# Side-chain replacements in a minibinder against a Leptospirillum ABC transporter protein

Our target is the ATP-binding protein of an ABC transporter from Leptospirillum, or possibly one domain of it.

Target sequence: MEGDPDSHPGMSRIVGLLKVLDQNGGEEDLYQLGVDLHLELGEELQLVRAAESLGFVLTPGSAIILTKIGRDLIGADINGRKKLFRERILTLPLFQLVAKWLEGEKEGLPADEVRQRIAEAFPGEDPHMSFLLLVNWGRYSELFGYRADREEIYLDRGD

Starting minibinder, 90 residues: DSKLERKMYEILDDIERWLARRPDIDTEFSPRARELKAELEEKVRRAREYLAAGSAPENIRAANRFVVQAYLVSSRLQALVGAEERAARQ

Modelled complex:
Amino acid sequence: MEGDPDSHPGMSRIVGLLKVLDQNGGEEDLYQLGVDLHLELGEELQLVRAAESLGFVLTPGSAIILTKIGRDLIGADINGRKKLFRERILTLPLFQLVAKWLEGEKEGLPADEVRQRIAEAFPGEDPHMSFLLLVNWGRYSELFGYRADREEIYLDRGD
Amino acid sequence: DSKLERKMYEILDDIERWLARRPDIDTEFSPRARELKAELEEKVRRAREYLAAGSAPENIRAANRFVVQAYLVSSRLQALVGAEERAARQ
Repeated sequence: MEGDPDSHPGMSRIVGLLKVLDQNGGEEDLYQLGVDLHLELGEELQLVRAAESLGFVLTPGSAIILTKIGRDLIGADINGRKKLFRERILTLPLFQLVAKWLEGEKEGLPADEVRQRIAEAFPGEDPHMSFLLLVNWGRYSELFGYRADREEIYLDRGD
Repeated sequence: DSKLERKMYEILDDIERWLARRPDIDTEFSPRARELKAELEEKVRRAREYLAAGSAPENIRAANRFVVQAYLVSSRLQALVGAEERAARQ
């Protein structure tokens, strides 16, 4: 999964991209950004797509531009980053819908059931990859927890 | 180099495969989705033109820029189409 050009990047990789962009004045050519990060094209595109979807960058034409939200993220301490990241992932339909499903499930839901529901709600997407994203970003942001031994995802209520 | 060119072709192929499965975008979705589709098709066309022009560095850089733009427009189009489908089912 890691290193796969189609896998979703972890939060630390997104922060790394934003920091390099900030160091370069907050705006850069997307081709040059890939050179600066020493990334293969597929890896760069996954990072850029993730950062854009979360509102940390804009990508007009062939440029990439750090947003105020992106600057806020890299300027925050670790707890501030987790909180901001949680707020941003909850703007994404996948995370909104799964969080809603889990509100009514005090003990969480089995991974297989969540993947089935994802397949129904997002038929154009790979539910296995979406589930990995939920666990990766959800755990980091403390939105979701995952019990690996029982293969259950649950809403993390430790605000 | 040839690794970068192969990756560019893979990305363009994936985009075109997805588009081929979605002829309904032209008739079943918003004007904005149709606009994004048209933009995507143009970026894919430009990228392929530069790749076909040869491996000179200026052609590869131009192709790369169009591939990046195509990828991002494709991502936006897929998200919009998904959102419209979910809204229609509610």

Every structure and binding outcome we look at is computed by a model, and none is measured.

## Y71F

We begin with Y71F, in the binder's fourth helix: predicted binding improves over the starting design. The tyrosine lies against target L45 and R49 and hydrogen bonds to target Q46. Phenylalanine keeps the packing and gives up the bond, while binder R65 loses touch with target S62.

A partly buried hydroxyl has to make up for the water it sheds, and perhaps this one does not. The F71 variant becomes the current lead.

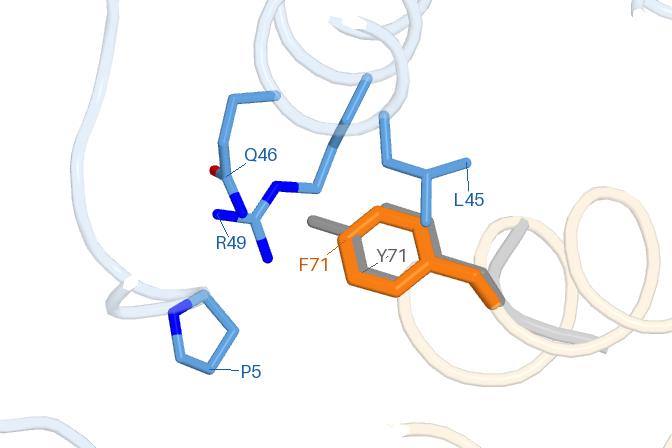
Y71F beside target L45, Q46 and R49, with the old side chain in gray, the new one in orange and target residues in blue. Throughout, dashed lines are the polar contacts of just the one model drawn; the text counts only contacts that most of the models share.

## Q69Y

Q69Y, in the same helix, likely makes this a far looser binder than the current lead. Glutamine rests against G61 and S62 in a target loop. Tyrosine touches only G61, and binder R65 comes away from target Y31. The rigid ring may be too bulky to settle beside this loop, and we keep Q69.

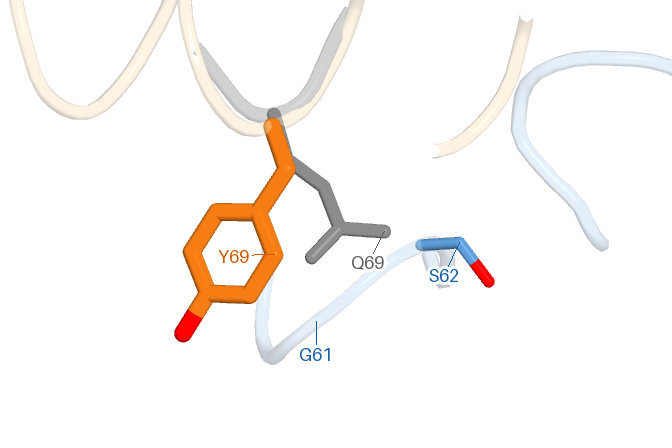
Q69Y beside target G61 and S62.

## F71M

F71M is likely a major setback. Phenylalanine sits against target L45 and R49, but with methionine the model finds no reliable placement, so we have no new contacts to interpret. A flexible chain may be a poor substitute for a flat ring here. F71 stays.

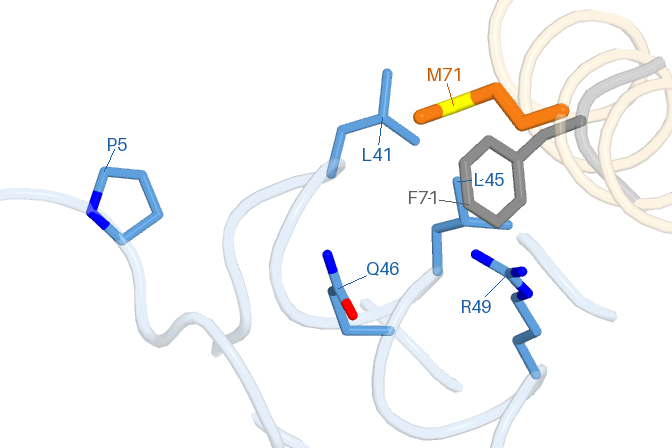
F71M with target L41, L45, Q46 and R49.

## I11V

Now to the binder's first helix. In terms of predicted binding, I11V is an improvement over the current lead. Isoleucine touches target L41, whereas valine, one carbon smaller, touches target L45.

Both pairings are hydrophobic, so the contacts alone do not explain the gain, although the shorter side chain might let the helix sit more comfortably. We carry V11 forward with F71.

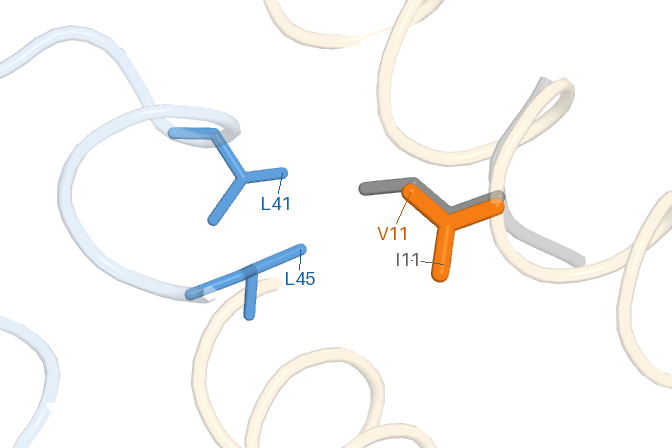
I11V near target L41 and L45.

## R86M

Basically, R86M pushes predicted binding sharply downward. We are near the end of the fourth helix, where arginine and methionine both lie against target F122. What disappears is a neighboring hydrogen bond, from binder R89 to the backbone of target A121.

Methionine can mimic arginine's hydrocarbon stem but has no charged tip, and that tip may help position this end of the helix. We retain R86.

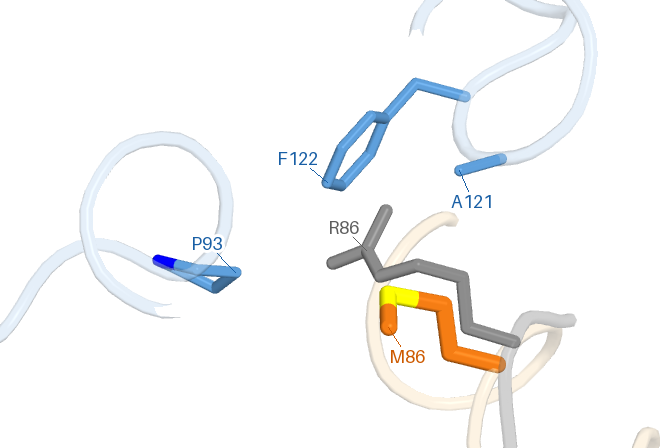
R86M with target P93, A121 and F122.

## R65Y

Probably, R65Y leaves the binder holding the target less tightly. This fourth-helix arginine forms a salt bridge with target D29 and leans on target Y31 and S62. Tyrosine reaches only target G61 and S62. Meanwhile, binder Q69 trades its packing against G61 for a hydrogen bond to that residue's backbone.

The new bond apparently cannot make up for the lost charge pair and the contact with Y31. The current lead keeps R65.

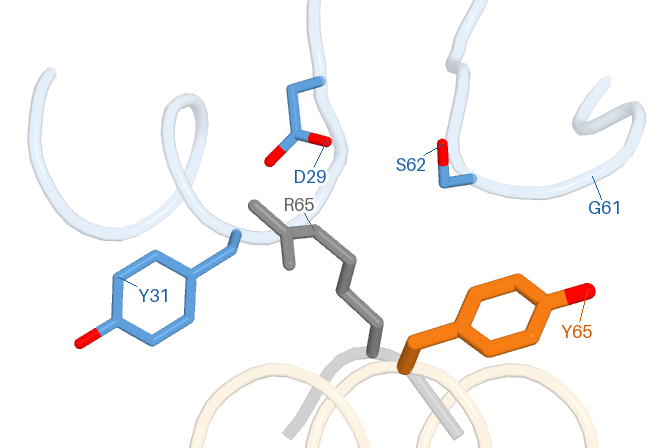
R65Y among target D29, Y31, G61 and S62.

## F71L

Next, F71L: predicted binding deteriorates badly versus the current lead. As with methionine, the modelled complex is too uncertain to tell us what replaces the ring's contacts with target L45 and R49. Leucine is thoroughly hydrophobic, which suggests that this site asks for a particular shape as well. We stay with F71.

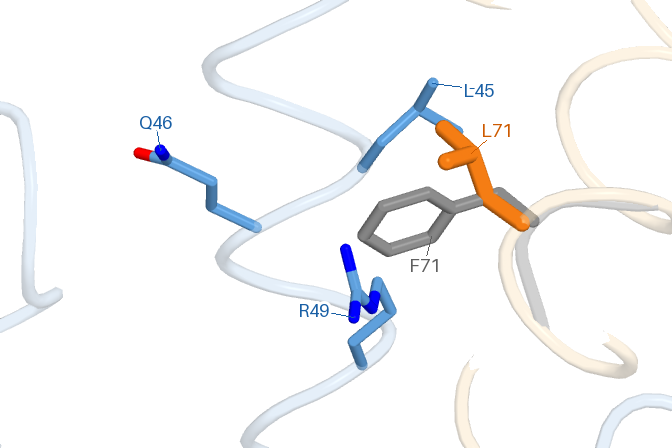
F71L beside target L45, Q46 and R49.

## N64Y

N64Y likely gives us a tighter binder than the current lead. From its place in the fourth helix, asparagine touches only target Y31. Tyrosine keeps that contact, extends to target L41 and E44, and hydrogen bonds to E44. Around target L41, binder V67 comes into contact as binder K7 drops away.

A reasonable reading is that the ring covers nonpolar surface while the hydroxyl finds a carboxylate partner. Y64 joins V11 and F71 in the current lead.

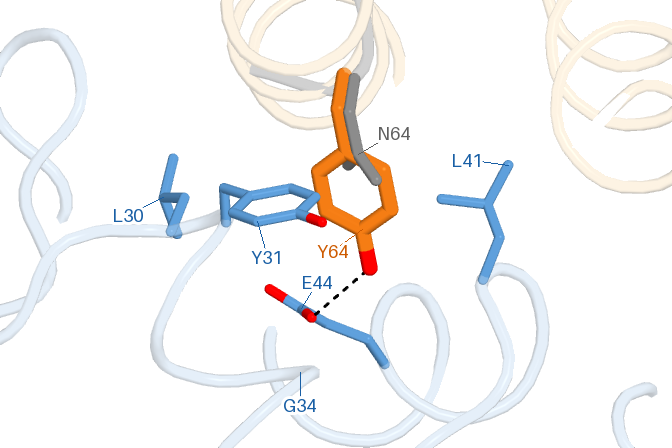
N64Y with target L30, Y31, G34, L41 and E44.

## F71V

F71V is likely a setback. Valine still touches target L45 and R49, just as phenylalanine does. Look at the neighbors, though: binder V11 loses L45, and binder S75 loses R49. The larger ring may support the packing of this whole patch, and it stays in the current lead.

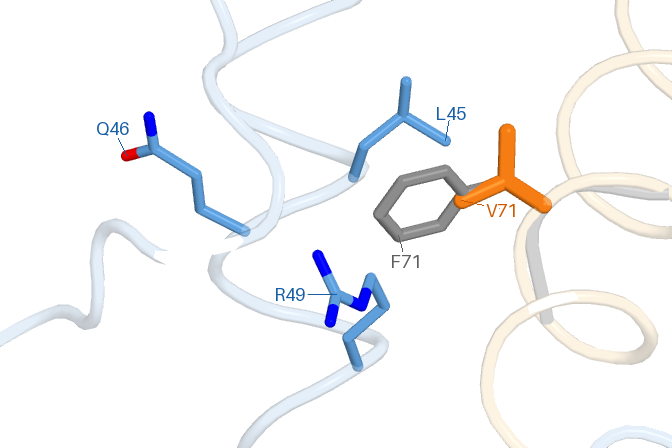
F71V near target L45, Q46 and R49.

## R76Y

In terms of predicted binding, R76Y is neither a gain nor a loss relative to the current lead. This fourth-helix arginine makes a salt bridge with target E52 and a hydrogen bond to target T59. Tyrosine makes no lasting contact with the target.

The contacts would lead us to expect a loss, so they do not explain the result. Possibly these polar interactions are worth little more than the ones with water that they replace. With nothing gained, we keep R76.

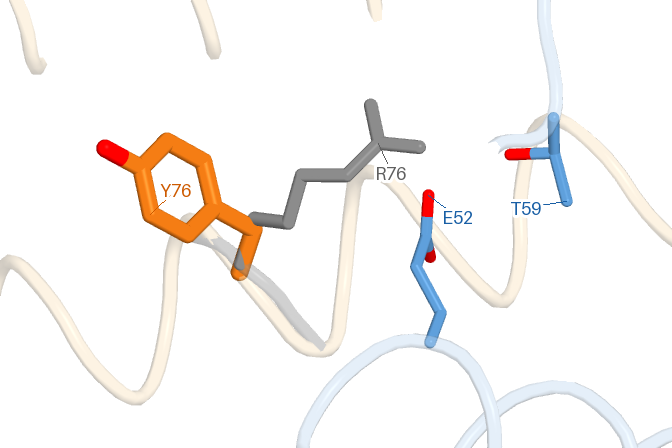
R76Y with target E52 and T59.

## L72W

Basically, L72W sends predicted binding a long way down. Leucine, in the fourth helix, nestles against target V48, R49 and T59. Tryptophan keeps those partners and adds target L30 and L45. However, binder Y64 loses its packing against target E44, and binder R65 loses its packing against target D29 and Y31.

The big ring seems to gain its contacts by unsettling the rest of the helix, a reminder to look beyond the replaced residue. L72 remains.

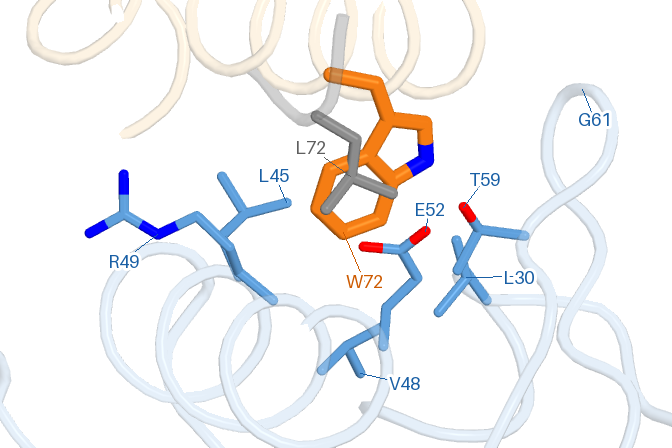
L72W among target L30, L45, V48, R49 and T59.

## R61M

Probably, R61M leaves the binder holding the target about as tightly as before. Both side chains reach from the fourth helix to lie against target Y31. We might infer that arginine's nonpolar stem supplies this contact and that its charge matters little. The replacement is not carried forward.

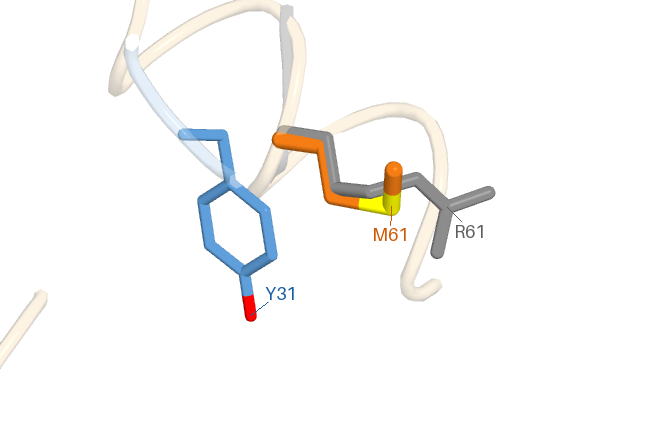
R61M beside target Y31.

## F71K

Now F71K: predicted binding deteriorates versus the current lead. Lysine keeps the ring's contact with target L45 but loses the one with target R49. Repulsion between the positive charges could contribute, although uncharged replacements also fare poorly here, so the missing ring may be explanation enough. We keep F71.

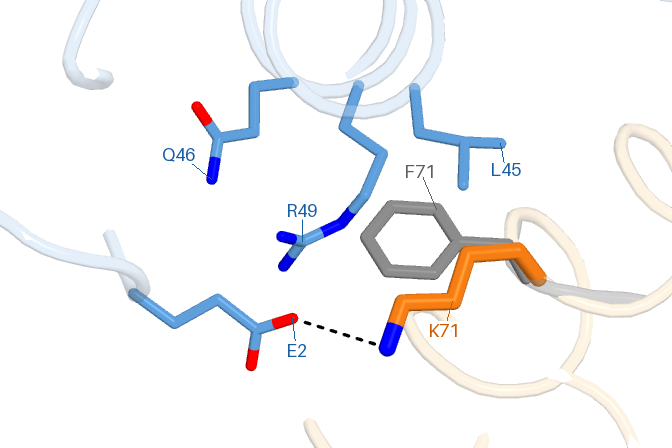
F71K with target E2, L45, Q46 and R49.

## F71E

F71E likely makes this a looser binder than the current lead. Glutamate still touches target L45, and it forms a salt bridge with target R49 where phenylalanine simply packs against it. Even a complementary charge apparently does not repay the loss of a broad, flat surface. The current lead is unchanged.

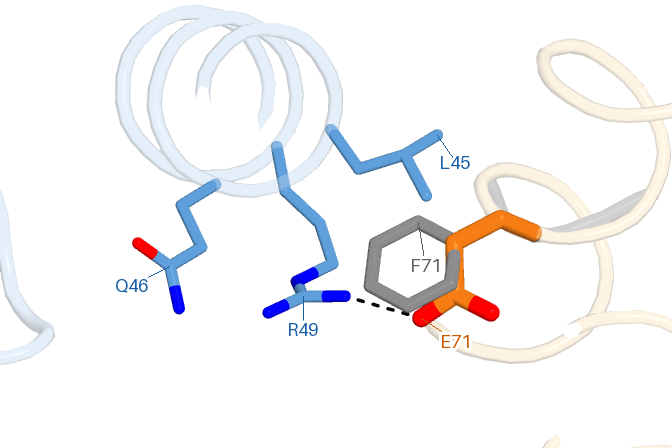
F71E beside target L45, Q46 and R49.

## L72M

L72M is likely a wash. Methionine preserves leucine's contacts with target V48 and R49, and exchanges target T59 for target E52. The side chains are similar in volume and both nonpolar, which may be why either fits where tryptophan seems too large. We keep L72.

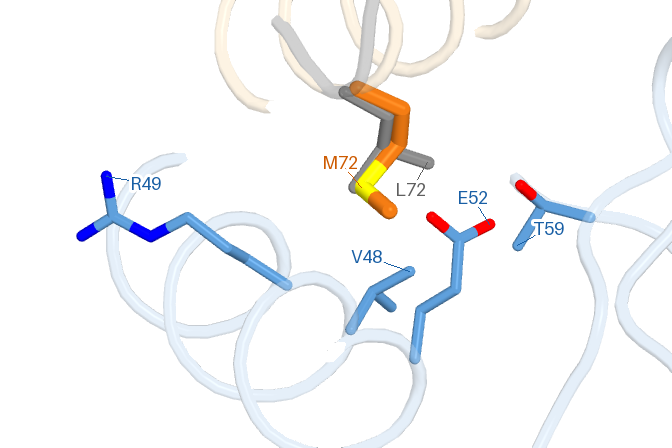
L72M with target V48, R49, E52 and T59.

## Y71F, I11V and N64Y together

The best variant in this series carries Y71F, I11V and N64Y. It is predicted to bind far better than the starting design, and its interface is modelled with confidence.

Final sequence: DSKLERKMYEVLDDIERWLARRPDIDTEFSPRARELKAELEEKVRRAREYLAAGSAPENIRAAYRFVVQAFLVSSRLQALVGAEERAARQ

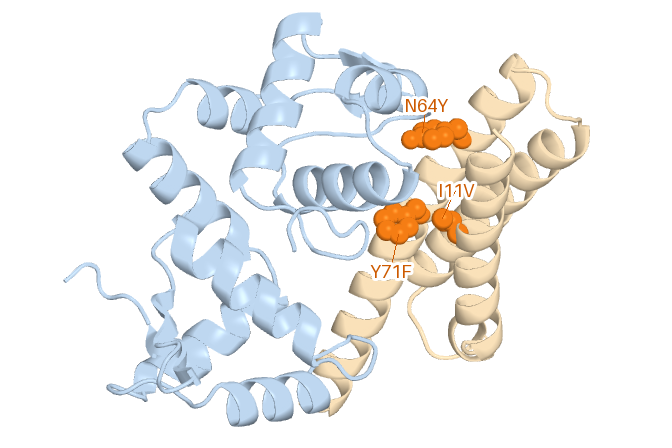
The whole final complex, with the target in pale blue, the binder in pale orange and the side chains from I11V, N64Y and Y71F as orange spheres.

So what does this target want from a binder? The predictions favor an interface carried mainly by the binder's fourth helix, with L4 and V11 of the first helix resting on target L41 and L45, respectively. At the center, they favor phenylalanine at binder position 71, against target L45 and R49, and a medium-sized nonpolar side chain, leucine or methionine, at 72. Binder V67 and V68 add hydrophobic contacts, though no variant tests them.

Around that center, the predictions favor tyrosine at binder position 64, reaching target Y31, L41 and E44, and arginine at 65, paired with target D29. They also favor keeping glutamine at 69, and arginine at 86 beside target F122. Binder positions 61 and 76 look more forgiving, accepting methionine and tyrosine, respectively.

As for what to avoid, the predictions argue against aliphatic or charged side chains at binder position 71, tyrosine at 65 or 69, tryptophan at 72 and methionine at 86. An extra contact or salt bridge is not enough by itself: they tend to favor side chains that fit their own site and leave their neighbors well seated.